Minibinder variants against ribosomal protein bS20

The target is small ribosomal subunit protein bS20 from Bifidobacterium longum.

Target sequence: MANIKSQKKRVLTNEKAHLRNVAVKSGLKTAIRATREAIAAGDKAAAEAAYKVAAQKLDKAAGAGVIHKNQAANRKSGLAVAINAL

Starting binder sequence: PPELQAIVDEARVELARGGLSIDEILAIGKKYLDRLVAEMKAMGYSPDEVDSEGRTAEKIMELGAKAMSSPADFAKFIVMILNQVMNFMHDQ

Every structure here, and every gain or loss in binding, is computed rather than measured.

The first variant changes binder leucine 63 to asparagine, in helix 3. The starting design has no reliable placement on the target, so the leucine's contacts are unknown. The variant is annotated as enhancing predicted affinity and becomes the running best. Asn63 hydrogen-bonds to the backbone of target Ile39 and Ala40, which a leucine side chain cannot do, and this probably helps locate the binder.

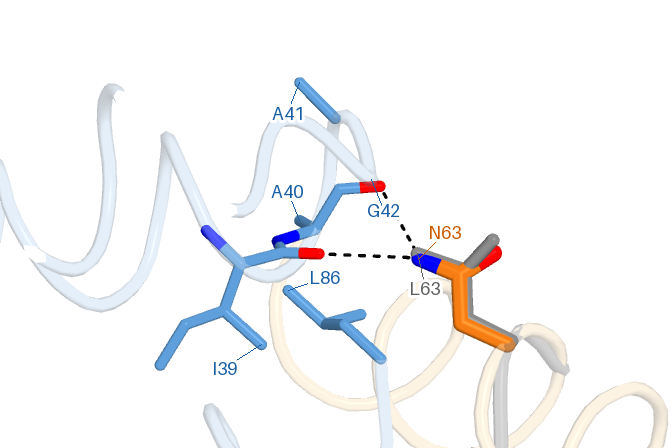
Leucine 63 to asparagine near target Ile39 and Ala40, with the old side chain gray, the new one orange and target residues blue. These views use one predicted model apiece and draw its polar contacts as dashes; the description keeps to bonds found in a majority of the models.

Next is aspartate 91 to glutamine, in the binder's terminal loop, where the aspartate forms a salt bridge with target Arg75. The computed annotation is affinity-reducing, and Asp91 stays. The binder's placement becomes uncertain, suggesting that a neutral amide cannot replace the charge pair at this stage.

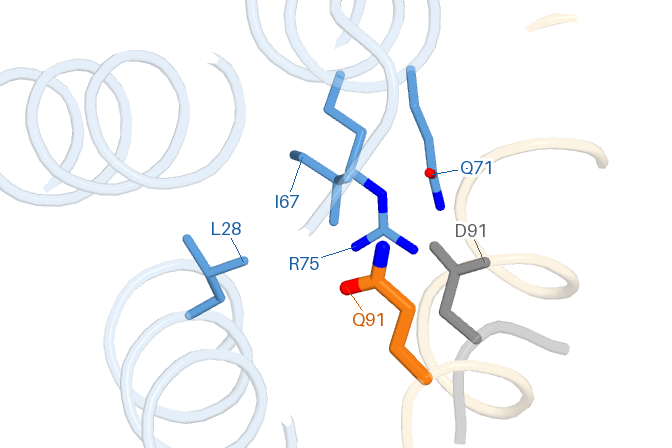
Aspartate 91 to glutamine, near target Gln71 and Arg75.

One variant combines isoleucine 60 to phenylalanine, asparagine 87 to tyrosine and aspartate 91 to histidine. Ile60, in helix 3, rests against target Arg36, Ile39 and Ala40; Asn87, in helix 4, grazes target Arg75, the partner of Asp91. Following these mutations, the complex is predicted to be far less stable, and none is kept. No dependable pose emerges. Crowding by the rings or the lost charge could be responsible.

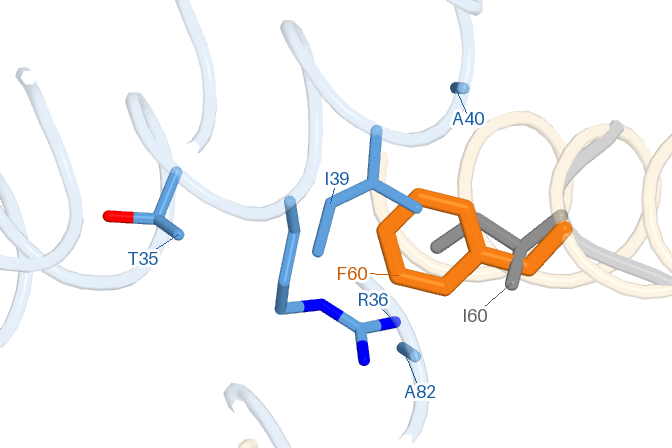
Isoleucine 60 to phenylalanine, with target Arg36, Ile39 and Ala40.

Isoleucine 60 to leucine, alone, alters the same contact with target Arg36, Ile39 and Ala40. This variant is annotated as sharply lowering predicted affinity, so Ile60 remains. The binder no longer settles convincingly on the target. Since leucine matches isoleucine in size and greasiness, the patch seems sensitive to side-chain shape.

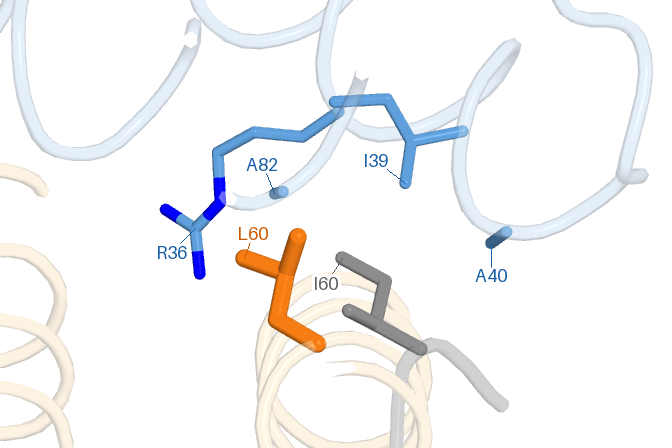
Isoleucine 60 to leucine, with target Arg36, Ile39 and Ala40.

Methionine 89 to proline changes a binder loop residue with no lasting target contact. The computed annotation is affinity-enhancing, and the mutation joins the running best. Pro89 lies against target Lys29, while binder Asp91 loses its salt bridge to target Arg75. Proline restricts the backbone and may hold the loop in a shape that outweighs that loss.

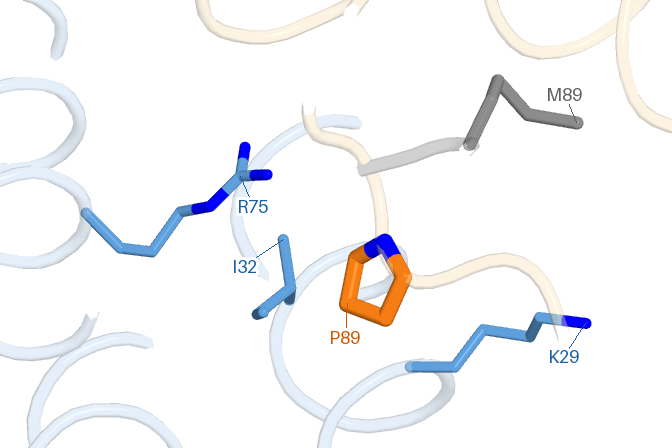
Methionine 89 to proline, near target Lys29, Ile32 and Arg75.

Glutamine 84 to leucine comes with proline 89 to valine. Gln84, in helix 4, hydrogen-bonds to and leans on target Arg75, and Pro89 meets target Lys29. With both mutations, the modelled complex is far less stable, and the running best stands. There is no trustworthy pose; lost polar bonding and a looser loop are both plausible causes.

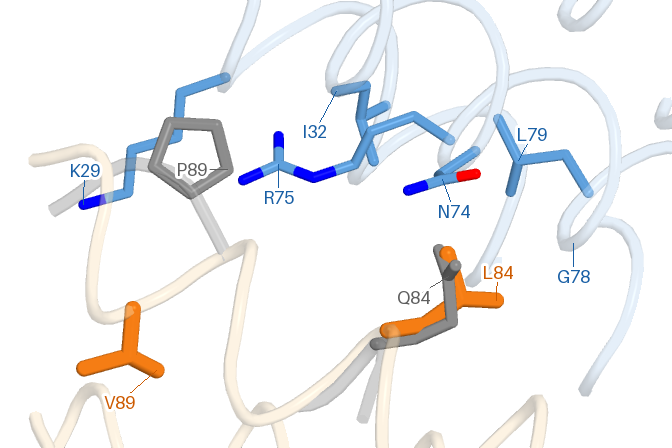
Glutamine 84 to leucine and proline 89 to valine, with target Lys29 and Arg75.

Lysine 59 to isoleucine is paired with phenylalanine 88 to aspartate. Lys59, in helix 3, touches target Ala40, and the loop's Phe88 covers target Lys29, Ile32 and Arg33. The variant is annotated as strongly lowering predicted affinity and is dropped. Its contacts cannot be assigned. Replacing a ring with a charge beside target Ile32 is probably costly, though neither mutation is tested alone.

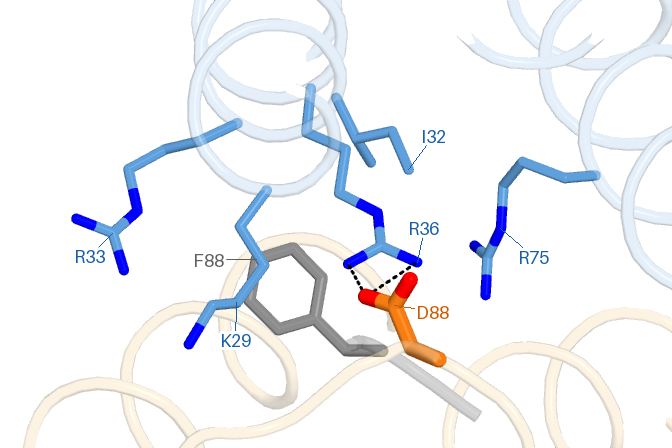
Phenylalanine 88 to aspartate, with target Lys29, Ile32 and Arg33.

The next variant carries methionine 43 to lysine and valine 85 to phenylalanine. Met43, in helix 2, has no persistent target contact, and Val85, in helix 4, only brushes target Arg36. The computed annotation is strongly affinity-enhancing, and both enter the running best. Neither new side chain engages the target more than its predecessor. Elsewhere, binder Gln84 gains a hydrogen bond to the backbone of target Asn74, and the backbone of binder Pro89 gains one to target Lys29. The effect may be indirect, and cannot be assigned to either mutation.

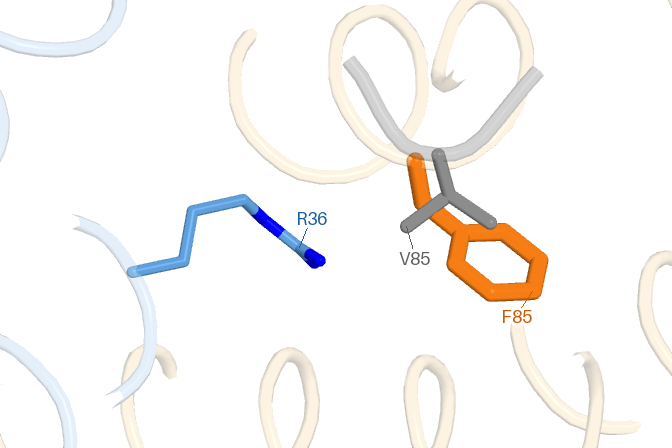
Valine 85 to phenylalanine, beside target Arg36.

Asparagine 63 to methionine replaces the amide bonded to the backbone of target Ile39 and Ala40. Following this mutation, the complex is predicted to be much less stable, so Asn63 stays. The binder shifts, and Met63 only skims target Ile39 and Leu86, consistent with the hydrogen bonds having held helix 3 in position.

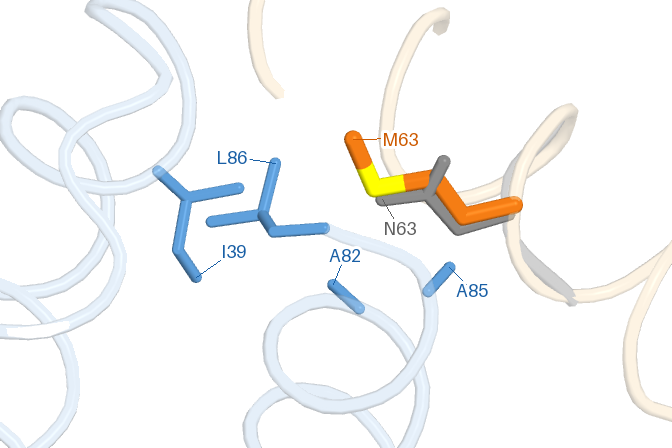
Asparagine 63 to methionine, near target Ile39 and Leu86.

Alanine 27 to glutamate accompanies glutamine 84 to leucine. Ala27, in helix 2, has no regular target partner; Gln84 bonds to the backbone of target Asn74 and sits against target Arg75 and Gly78. The variant is annotated as greatly lowering predicted affinity and is set aside. Glu27 finds no partner either, while Leu84 meets target Gly78 and Leu79 without the hydrogen bond. That loss is the likelier cause, though position 27 may contribute.

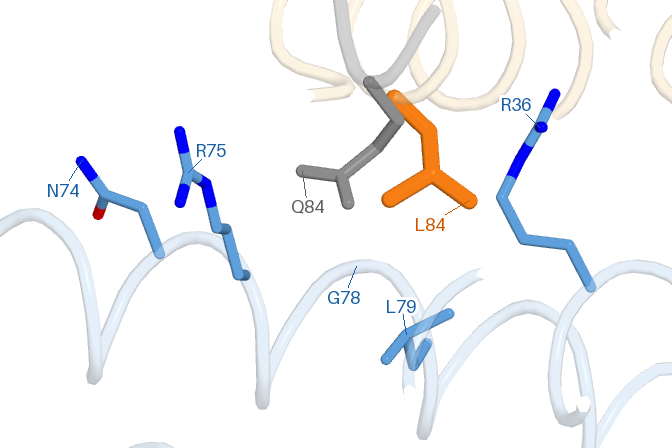
Glutamine 84 to leucine, with target Asn74, Gly78 and Leu79.

Phenylalanine 77 to tryptophan comes with phenylalanine 88 to aspartate. Phe77, in helix 4, lies on target Ala82 and Ala85, and Phe88 on target Lys29, Ile32 and Arg33. The computed annotation is strongly affinity-reducing, and both phenylalanines remain. No clear binding arrangement results. Tryptophan may be too large, and aspartate again removes nonpolar surface.

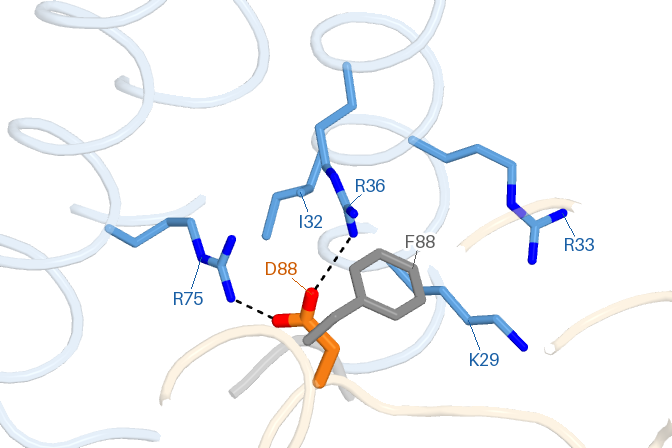
Phenylalanine 88 to aspartate, near target Lys29, Ile32 and Arg33.

Asparagine 63 to phenylalanine and proline 89 to methionine alter the contacts with the target's Ile39 and Ala40 backbone and with its Lys29, respectively. After these mutations, the modelled complex is far less stable, and neither is kept. Phe63 rests on target Ala40, Gly42 and Leu86 without hydrogen bonds, and Met89 hardly reaches target Lys29. Among other rearrangements, binder Asp91 regains target Arg75, but binder Ile60 loses target Arg36 and binder Gln84 loses target Asn74. The new contacts apparently do not repay the lost ones.

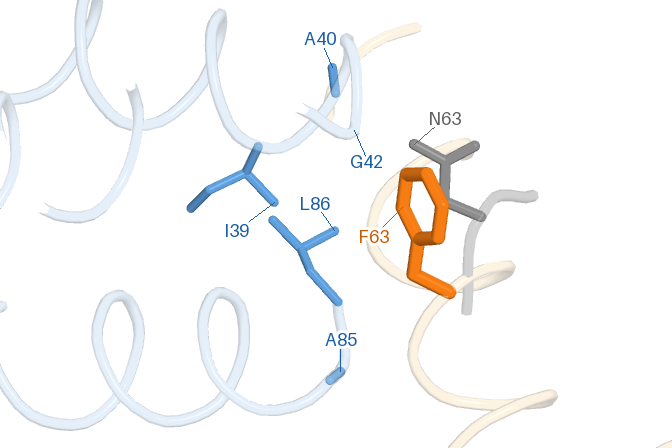
Asparagine 63 to phenylalanine, with target Ala40, Gly42 and Leu86.

Lysine 59 to tryptophan is combined with asparagine 87 to glutamate. Lys59 contacts target Ala40, and the backbone of Asn87 hydrogen-bonds to target Arg75. The variant is annotated as sharply lowering predicted affinity and is discarded. It cannot be placed reliably, so the cause is unclear; the bulky indole may not fit beside target Ala40.

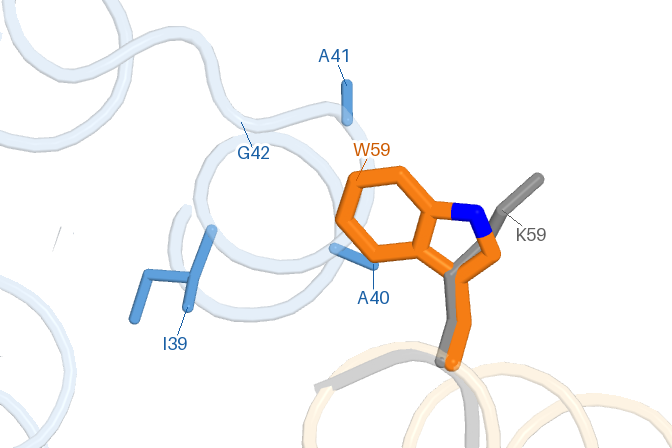
Lysine 59 to tryptophan, near target Ile39 and Ala40.

Another variant joins threonine 56 to asparagine, asparagine 63 to phenylalanine and methionine 80 to phenylalanine. In helix 3, Thr56 touches target Arg36 and Asn63 bonds to the target backbone; in helix 4, Met80 covers target Gly78 and Val81. The computed annotation is strongly affinity-reducing, leaving the running best unchanged. The pose is unresolved. Losing the Asn63 amide fits earlier results, but the other mutations may also matter.

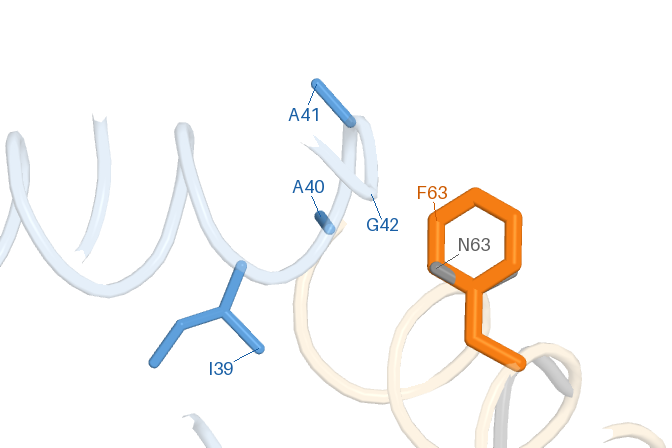
Asparagine 63 to phenylalanine, beside target Ile39 through Gly42.

Glycine 54 to alanine and alanine 67 to arginine, both in helix 3, come with phenylalanine 85 to glutamate. Gly54 has no sustained target contact, while Ala67 and Phe85 lightly touch target Ala85 and Arg36, respectively. Following these mutations, the complex is predicted to be more stable, and all three pass into the running best. Arg67 hydrogen-bonds to the backbone of target Ala85 and Leu86 and lies along the latter, and Glu85 forms a salt bridge with target Arg36. Ala54 stays unengaged, and binder Phe88 loses target Arg33. Either new polar link could explain the gain, as could a steadier helix from alanine.

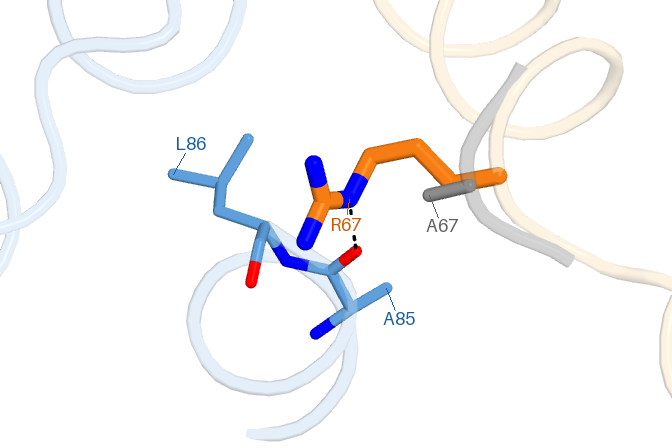
Alanine 67 to arginine, with target Ala85 and Leu86.

Glutamine 84 to valine changes a residue that now hydrogen-bonds to target Arg75 and the target Asn74 backbone, and nestles against target Arg75 and Gly78. The variant is annotated as greatly lowering predicted affinity, so Gln84 stays. Val84 keeps only its own backbone's bond to target Arg75 and the contact with target Gly78, which points to the side-chain amide as important.

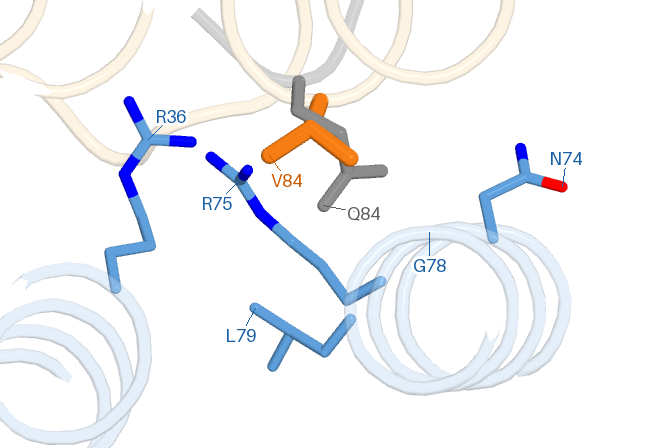
Glutamine 84 to valine, with target Asn74, Arg75 and Gly78.

Asparagine 63 to tryptophan is paired with arginine 67 to isoleucine. Both old residues bond to the target backbone, Asn63 at Ala40 and Arg67 at Ala85 and Leu86. The computed annotation is strongly affinity-reducing, and the pair is dropped. The binder has no settled position, plausibly because helix 3 gives up both polar anchors.

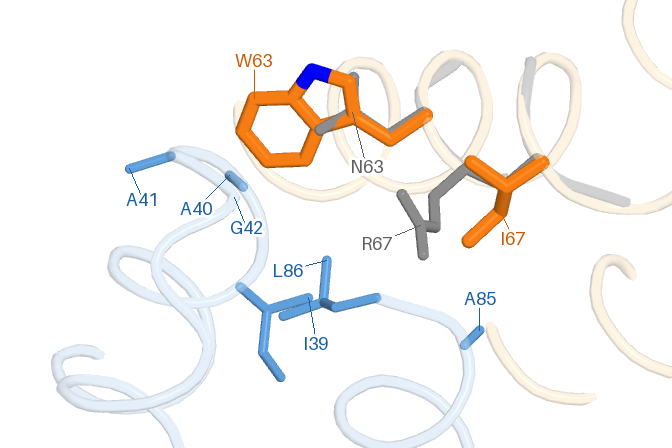
Asparagine 63 to tryptophan and arginine 67 to isoleucine, near target Ala40, Ala85 and Leu86.

Glutamine 84 to leucine now appears alone, at the contact with target Asn74, Arg75 and Gly78. With this mutation, the modelled complex is far less stable, and glutamine is retained. Leu84 sits on target Gly78 and Leu79 with no hydrogen bonds. Binder Phe88 and Pro89 pick up target Arg33 and Arg75, respectively, while binder Phe77 loses target Val81. Nonpolar contact seems a poor substitute for the amide.

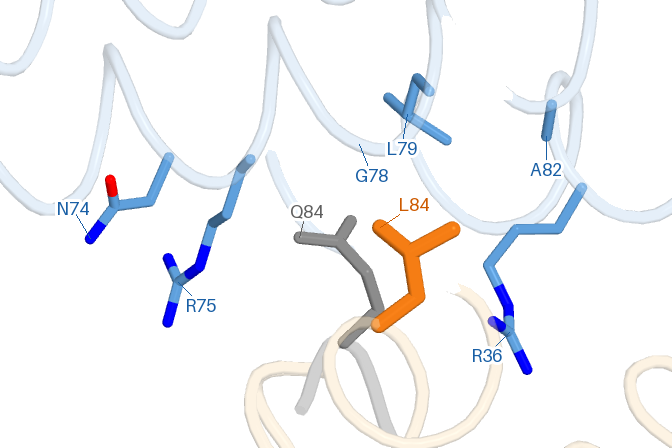
Glutamine 84 to leucine, near target Asn74, Arg75, Gly78 and Leu79.

Glycine 18 to serine, valine 37 to alanine and glutamine 84 to asparagine come together. Gly18, in a loop, and Val37, in helix 2, lack stable target contacts, whereas Gln84 engages target Asn74, Arg75 and Gly78. The variant is annotated as sharply lowering predicted affinity and is not kept. Ser18 and Ala37 remain unengaged, and Asn84 retains only its backbone's bond to target Arg75. The shorter amide probably cannot reach, although the other mutations could affect the fold.

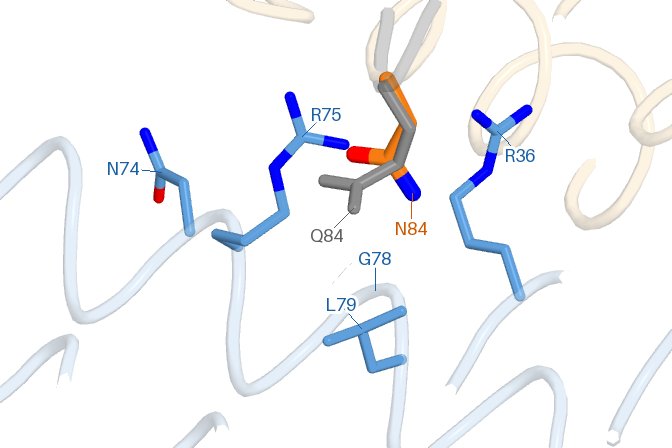
Glutamine 84 to asparagine, with target Asn74, Arg75 and Gly78.

The overall best design carries Lys43, Ala54, Asn63, Arg67, Glu85 and Pro89. It is predicted to bind far better than the start, with a confidently modelled interface.

Final binder sequence: PPELQAIVDEARVELARGGLSIDEILAIGKKYLDRLVAEMKAKGYSPDEVDSEARTAEKIMENGAKRMSSPADFAKFIVMILNQEMNFPHDQ

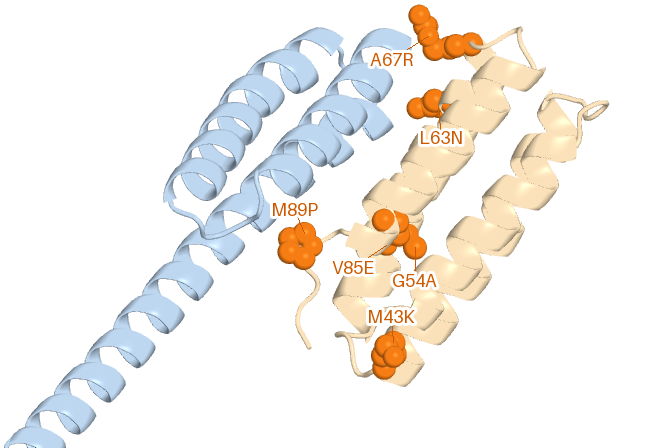
The final complex, with the target pale blue, the binder pale orange and side chains that differ from the start as orange spheres.

The predictions favor a binder whose helices 3 and 4 hydrogen-bond to the target's backbone: asparagine at 63 for target Ala40, glutamine at 84 for target Asn74 and also Arg75, and arginine at 67 for target Ala85 and Leu86. Single mutations support the first two, while Arg67 is tested only in combination. The models also favor closely fitted nonpolar groups, with isoleucine at 60 against target Arg36, Ile39 and Ala40, and proline at 89 against target Lys29. Binder Phe77 and Met80 cover target Gly78, Val81 and Ala82, and binder Phe88 covers target Lys29 and Ile32.

In the final model, the target's basic Lys29, Arg33 and Arg36 are met by acidic binder residues Glu49, Glu53, Glu85 and Asp91, though the first two are never varied. The predictions disfavor hydrophobic replacements at binder positions 63 and 84, and even leucine at 60. Less certainly, because these mutations come only in combinations, they also disfavor a shorter amide at 84, aspartate at 88, and isoleucine or tryptophan at 59.